# Designing a nanobody against a Lacal_2735 family protein

The target is a Lacal_2735 family protein from Nonlabens dokdonensis: MLTMQKNPDTFHTDLTQLERLEKRYCSLMKQSFEAALKDRDYSDALNDKALEIKEDIDLIRSKICSD

The starting nanobody, numbered sequentially along its chain: QVQLQESGGGLVQAGGSLRLSCAASGGAVSELTMAWFRQAPGKAREFAAGIYSKDGSTDYEDSVKGRFTISRDNAKNTMYLQMNSLKPEDTAVYYCAAVYSELKQPLSPPGRYKYWGKGTQVTVSS

A model of the two together, with the target as the first chain:
């Protein structure tokens, strides 16, 4: 089944959200890594948040790539 | 790491009001999409009200619209549910729930949420 975006505004909005969330995910992972030896509890909290943002990313990717 | 603790439940007469609180620790309410669910005896847990982390916009179950108001206070790191014009059918255990998410996906599915409180009992007498 071929999936096509029929609403260009929705597609563009999803791509913009995806780019923003990917940058946020990378920032959280970097902060988690930098904190790992200094404050393990804080590093783990950042990692947990990053993983939940990753679920947002996966959802948008699934929406964009549904076919 | 996010922990949620509800308070403010109790016994109230029909027509009365209560305000529920959900104090968060281990995470900021400003970054959490949050909701109140309720479970009446013998019934499934159901969505009552929710608030999006992204823009603070809210949604409500039809049966509580106009009577319940969800809000948050970032300085106190607490979410609230103001319940007015209470009816006996509002009797339930009320749970707060949270997830880190920046998407405006539906608030009502309980599976969306990763963190849950223990619940607080609200009983509305005739």
């Amino acid at each position: 089944m071929l999936t096509m975006q029929k609403n260009p505004d929705t597609f563009h909005t999803d791509l913009t959200q995806l780019e923003r969330l990917e940058k946020r995910y990378c920032s959280l992972m970097k902060q988690s890594f930098e904190a790992a030896l200094k404050d393990r509890d804080y590093s783990d909290a950042l990692n947990d948040k990053a993983l939940e943002i990753k679920e947002d990313i996966d959802l948008i990717r699934s929406k964009i790539c549904s076919d | 790491q996010v922990q949620l603790q509800e308070s403010g439940g109790g016994l109230v007469q029909a027509g009365g009001s209560l305000r529920l609180s959900c104090a968060a620790s281990g995470g900021a309410v400003s970054e959490l999409t949050m909701a109140w669910f309720r479970q009446a005896p013998g019934k499934a847990r159901e969505f009552a009200a929710g608030i999006y982390s992204k823009d603070g916009s809210t949604d409500y179950e039809d049966s509580v619209k106009g009577r319940f108001t969800i809000s948050r206070d970032n300085a106190k790191n607490t979410m609230y549910l103001q319940m007015n014009s209470l009816k006996p059918e509002d009797t339930a255990v009320y749970y707060c729930a949270a997830v880190y998410s920046e998407l405006k996906q539906p608030l009502s599915p309980p599976g969306r949420y990763k963190y849950w409180g223990k619940g607080t009992q609200v009983t509305v007498s005739s």

Every structure and every change in binding here is computed rather than measured.

(1) L103P vs. the parent: far weaker predicted binding. In the starting design, the binder's CDR3 residue L103 rests against the target's D56, L59 and I60. The mutant cannot be placed reliably. Proline shortens the nonpolar side chain and constrains the backbone, and either could unsettle the loop.

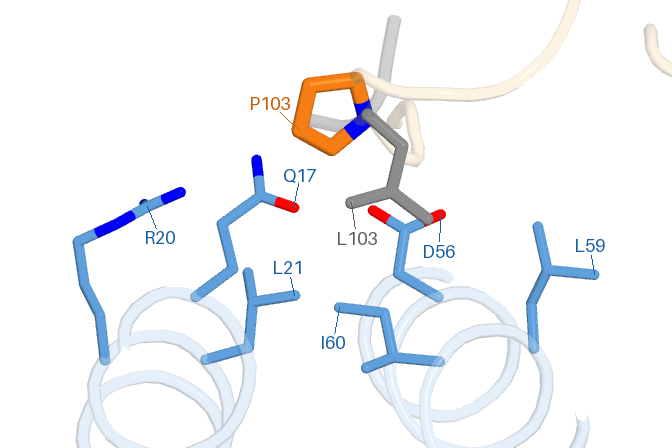
L103P laid onto the parent's pose near D56, L59 and I60, with the old side chain gray, the new one orange and target residues blue. In every panel, a dashed line is a polar contact in that particular model; a bond that most other predictions lack is treated as absent in the text.

(2) Following Y100P/Y115F, the binder is predicted to bind much more weakly. In CDR3, Y100 lies against the target's K49 and E52, with a backbone hydrogen bond to E52, while Y115 touches and hydrogen-bonds to that same glutamate. Proline has no backbone NH and phenylalanine no hydroxyl, but the blame cannot be divided, and the new pose is uncertain.

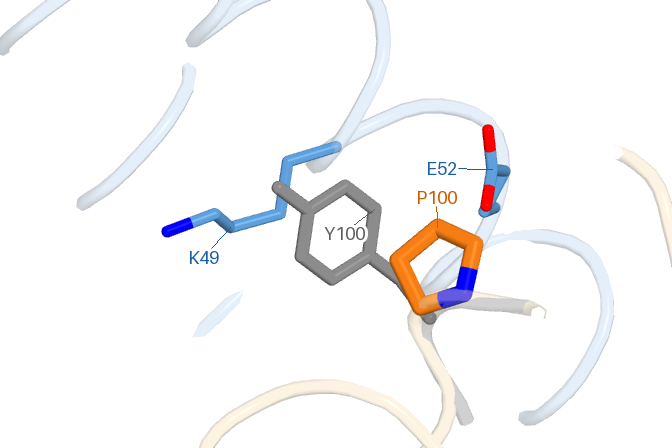
Y100P laid onto the parent's pose, beside the target's K49 and E52.

(3) The Y100Q mutant is set against the parent, and its computed binding is far inferior. No dependable pose emerges. Glutamine can still make backbone hydrogen bonds, so the likelier loss is the broad ring that covers the target's K49 and E52.

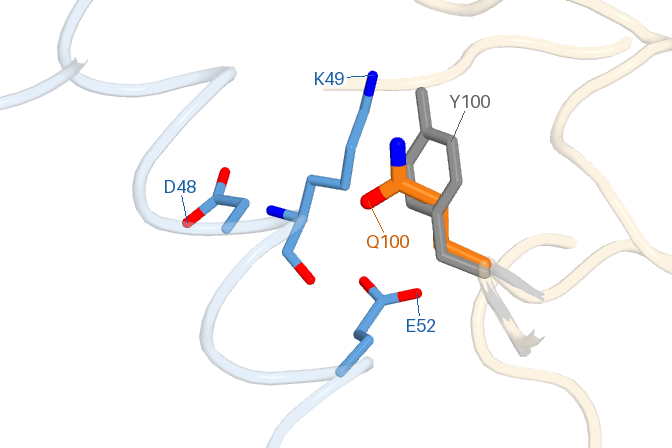
Y100Q laid onto the parent's pose, with the target's D48, K49 and E52.

(4) Should E102F/Q105V be adopted, the target is expected to be held far more weakly. In CDR3, E102 forms salt bridges with the target's R20 and R24, touches L21 and I53, and bonds to D56 through its backbone. Q105 leans on the target's L59. Losing the charge that complements the arginines is a plausible cause, though the paired changes and uncertain pose leave that open.

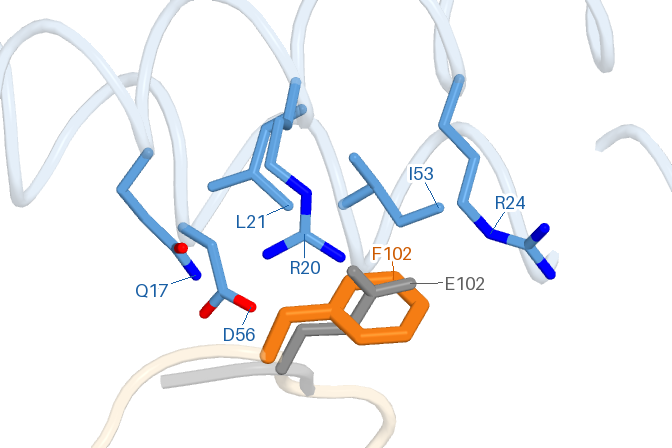
E102F among the target's R20, L21, R24, I53 and D56.

(5) L103V vs. the parent: about equivalent in the prediction. Valine keeps the contacts with the target's D56 and I60 but no longer reaches L59, while the binder's E102 gains a backbone hydrogen bond to R20. That trade may explain why a smaller nonpolar residue is tolerated. The parent keeps its leucine.

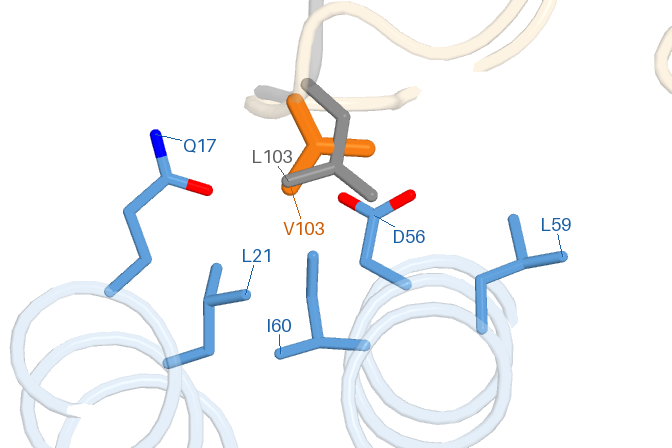
L103V beside the target's D56, L59 and I60.

(6) Following L103Q, the modelled binder binds much more weakly, and its placement is unclear. Glutamine is near leucine in size but ends in a polar amide, probably a poor match for the target's nonpolar L59 and I60.

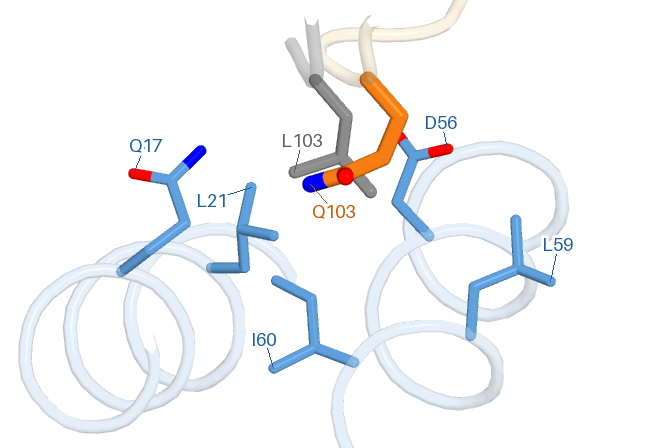
L103Q with the target's Q17, L21, D56, L59 and I60.

(7) The E31D/Y115I mutant is compared with the parent, and its predicted binding is inferior. E31, in the binder's CDR1, makes salt bridges with the target's R24 and K49. Aspartate keeps the charge with less reach, and isoleucine cannot supply Y115's side-chain hydrogen bond to E52. Without a reliable pose, either remains a suspect.

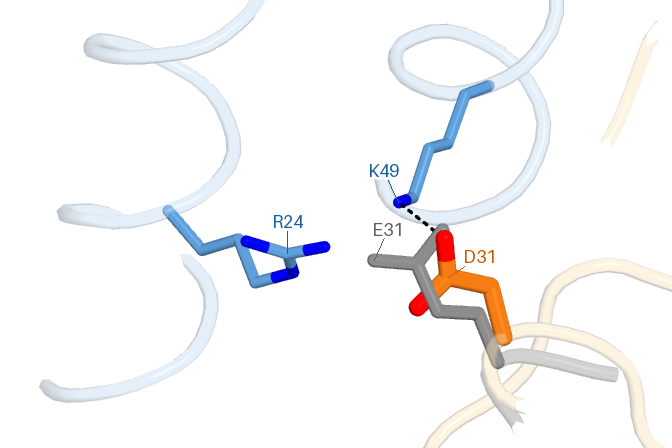
E31D near the target's R24 and K49.

(8) Should E102V/L103F be adopted, the model expects the target to be held more weakly. Valine removes the acid that pairs with the target's R20 and R24, while phenylalanine brings a larger ring to the L59 and I60 patch. The structure is uncertain, and the pairing hides what the ring would do alone.

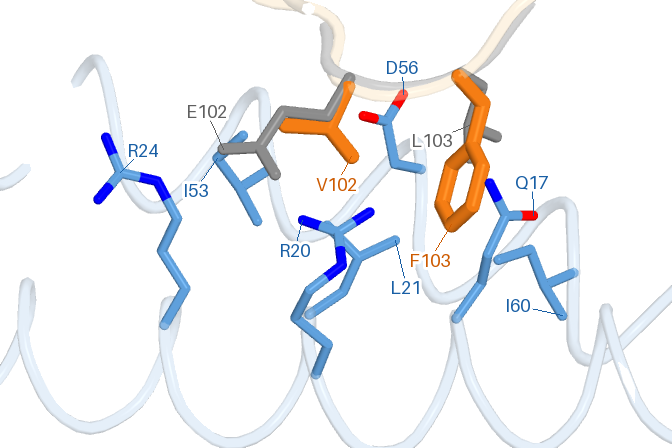
E102V/L103F laid onto the parent's pose, with the target's R20, R24, D56 and I60.

(9) Y100F/Y115M vs. the parent: weaker, by prediction. Both binder residues contacting the target's E52 through tyrosine lose their hydroxyls, and position 115 loses its ring too. The hydrogen bond from Y115 is a likely casualty, but no trustworthy pose confirms it, and neither change is isolated here.

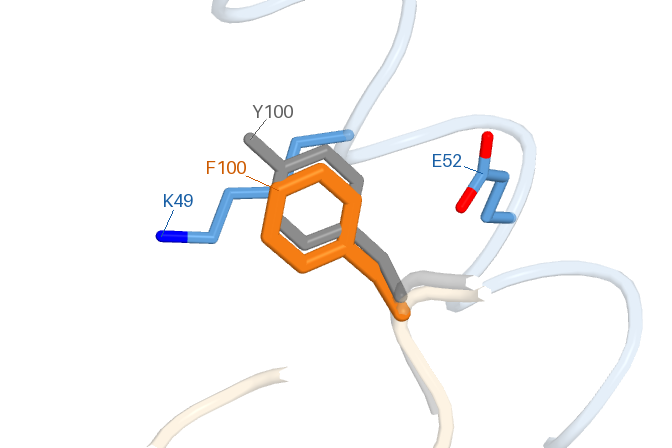
Y100F beside the target's K49 and E52.

(10) Following V99Y/E102Y, the binder is computed to bind more weakly. V99, in CDR3, only grazes the target's E52, so tyrosine adds bulk where there is little contact. At 102, tyrosine cannot replace the salt bridges to R20 and R24. The pose is unresolved, and either change could be responsible.

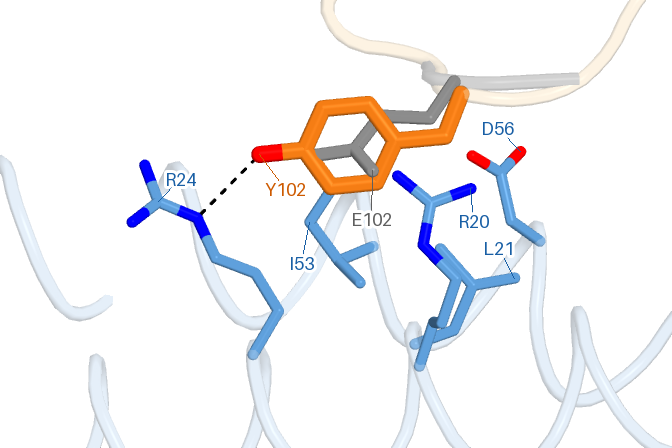
E102Y with the target's R20, L21, R24, I53 and D56.

(11) The Y115W mutant is set against the parent, and its modelled binding is inferior. Tryptophan is aromatic and can donate a hydrogen bond, but it is bulkier and its donor sits elsewhere. It may fit less well against the target's E52, though its position is not well defined.

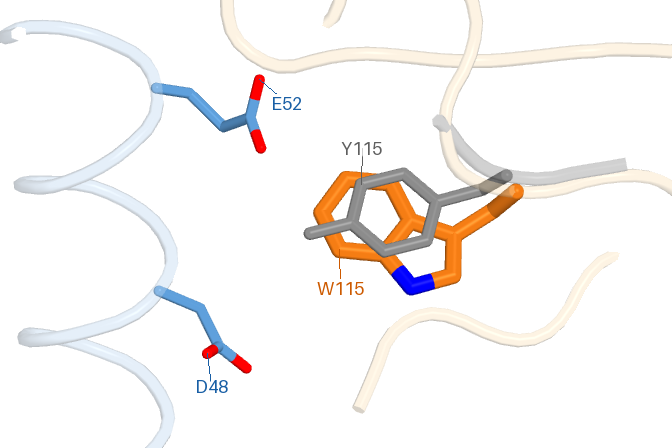
Y115W near the target's D48 and E52.

(12) Should S101E be adopted, the target is predicted to be held far more weakly. The binder's small CDR3 serine hydrogen-bonds to the target's D56. Glutamate would put a longer, negative side chain beside both D56 and E55, so repulsion or crowding may be why no convincing pose remains.

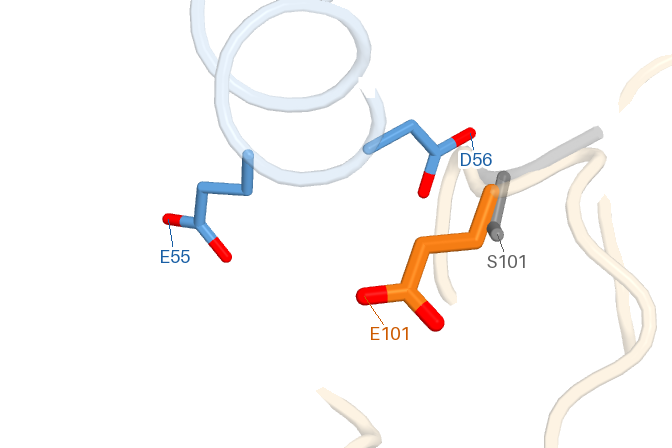
S101E laid onto the parent's pose, next to the target's E55 and D56.

(13) L103R vs. the parent: far weaker in the model, with no clear placement. Arginine might seem a partner for the target's D56, but leucine also covers L59 and I60. A flexible, charged side chain probably serves that nonpolar surface poorly.

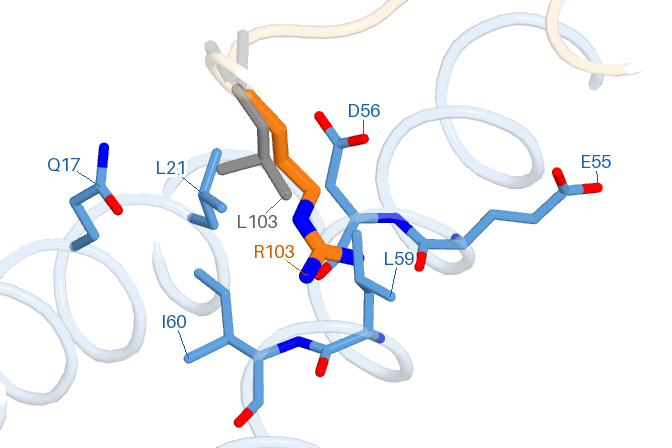
L103R laid onto the parent's pose, with the target's E55, D56, L59 and I60.

(14) Following Y100F, the binder is expected to bind more weakly. This isolates a change from mutant 9 and shows that losing the hydroxyl is costly by itself. The contacts do not explain why: Y100 bonds to the target's E52 through its backbone, and the mutant's pose is uncertain.

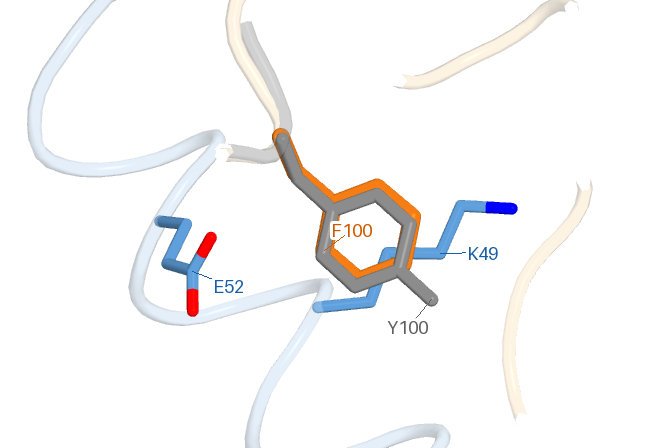
Y100F with the target's K49 and E52.

(15) The L103Y mutant is compared with the parent, and its predicted binding is superior. Tyrosine keeps leucine's contacts with the target's D56, L59 and I60, extends to D14 and Q17, and hydrogen-bonds to D14 and K63, with a backbone bond to D56. Elsewhere in the binder, K54 gains a hydrogen bond to Q17, and E102 gains a backbone bond to R20 while losing touch with L21. The ring appears to cover the nonpolar patch while carrying its hydroxyl to polar partners beyond. This mutant becomes the parent.

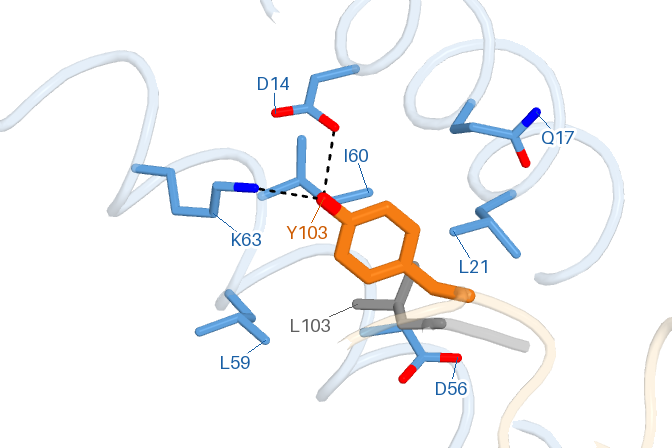
L103Y among the target's D14, Q17, D56, L59, I60 and K63.

(16) Should S101P/Y103F be adopted, the computed hold on the target will be much weaker. Proline lacks serine's means of hydrogen-bonding to the target's D56, and phenylalanine lacks the hydroxyl for D14 and K63. Either loss, or a stiffened loop, could matter, and the pose is too uncertain to say which.

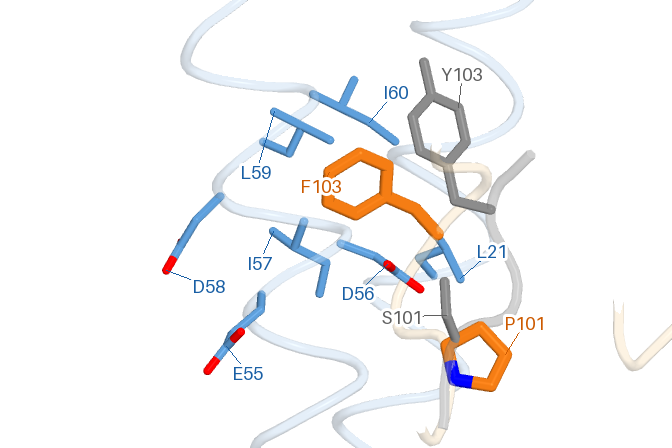
S101P/Y103F laid onto the parent's pose, with the target's E55, D56, L59 and I60.

(17) K54T/Q105R vs. the parent: stronger predicted binding. K54, in the binder's CDR2, hydrogen-bonds to the target's Q17 but sits near the like-charged R20, whereas threonine makes no lasting contact. At 105, arginine turns the current parent's hydrogen bond to D56 into a salt bridge and still touches L59. Less repulsion and better charge pairing could both contribute, and the two changes are carried forward together.

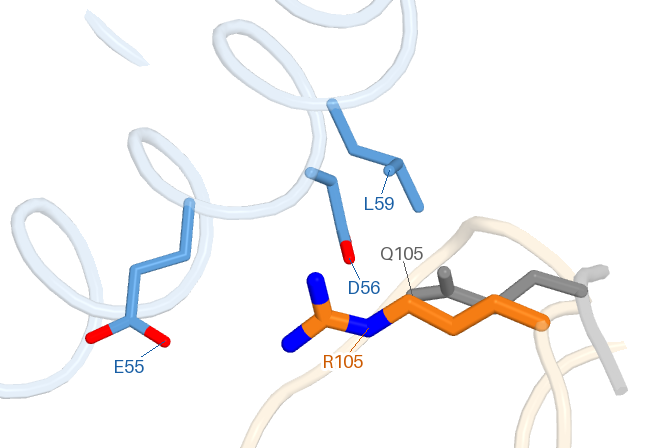
Q105R beside the target's E55, D56 and L59.

(18) Following Y103E, the binder is predicted to bind far more weakly, with no secure pose. Glutamate could in principle pair with the target's K63, but it gives up the ring over L59 and I60 and brings negative charge toward D14 and D56. Both effects probably count against it.

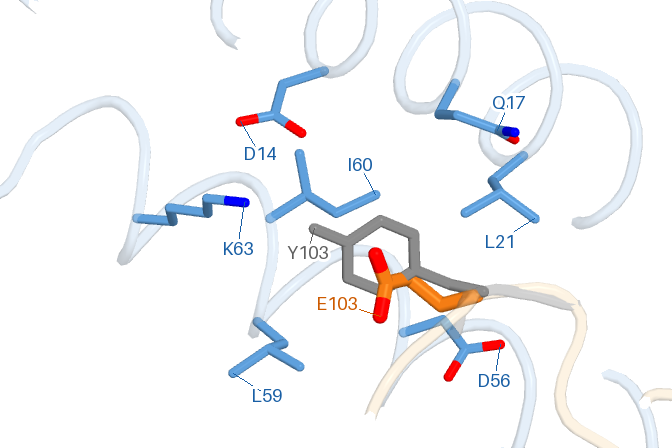
Y103E with the target's D14, D56, L59, I60 and K63.

(19) The Y115H mutant is set against the parent, and its computed binding is superior. Histidine touches and hydrogen-bonds to the target's E52 just as tyrosine does, while the binder's Y103 stops resting against D14 but keeps its hydrogen bond there. These contacts do not explain the gain, although a compact donor ring may simply fit better. The change is kept.

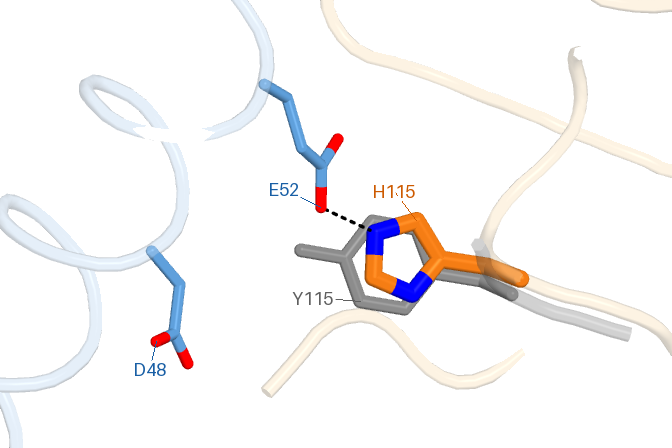
Y115H near the target's D48 and E52.

The best design is K54T/L103Y/Q105R/Y115H, predicted to bind far better than the start, with moderate confidence in its modelled interface.

Its sequence: QVQLQESGGGLVQAGGSLRLSCAASGGAVSELTMAWFRQAPGKAREFAAGIYSTDGSTDYEDSVKGRFTISRDNAKNTMYLQMNSLKPEDTAVYYCAAVYSEYKRPLSPPGRYKHWGKGTQVTVSS

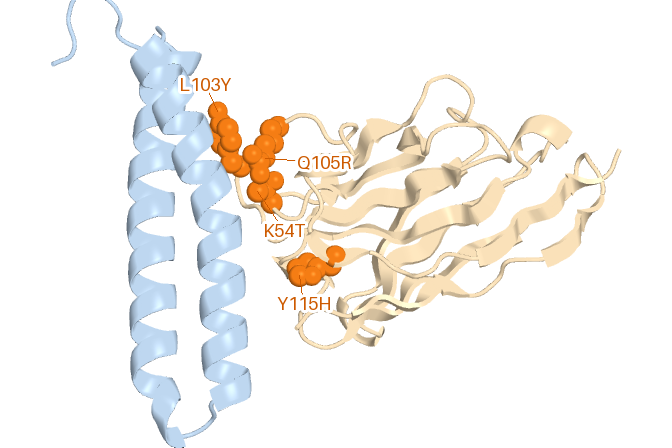
The final complex, with the target pale blue, the binder pale orange and side chains that differ from the start as orange spheres.

The predictions favor a binder whose CDR3 matches the charges on this helical surface and covers its nonpolar patch. Tyrosine is the preferred residue at binder position 103, spanning the target's L59 and I60 and reaching D14 and K63. Leucine and valine serve less well, and proline, glutamine, arginine and glutamate are strongly disfavored.

Around it, the models favor tyrosine at 100 over the target's K49 and E52, a small hydrogen-bonding serine at 101 for D56, and a compact donor such as histidine at 115 for E52. Proline is best avoided in the 100 to 103 stretch, as are an acid at 101 and tryptophan at 115.

The favored design also pairs opposite charges, binder to target: E102 with R20 and R24, E31 with K49, R105 with D56, and K114 with E55. It leaves position 54 neutral, removing a positive charge near R20. These preferences are less certain, since positions 31, 54, 102 and 105 change only alongside others, and K114 is never varied.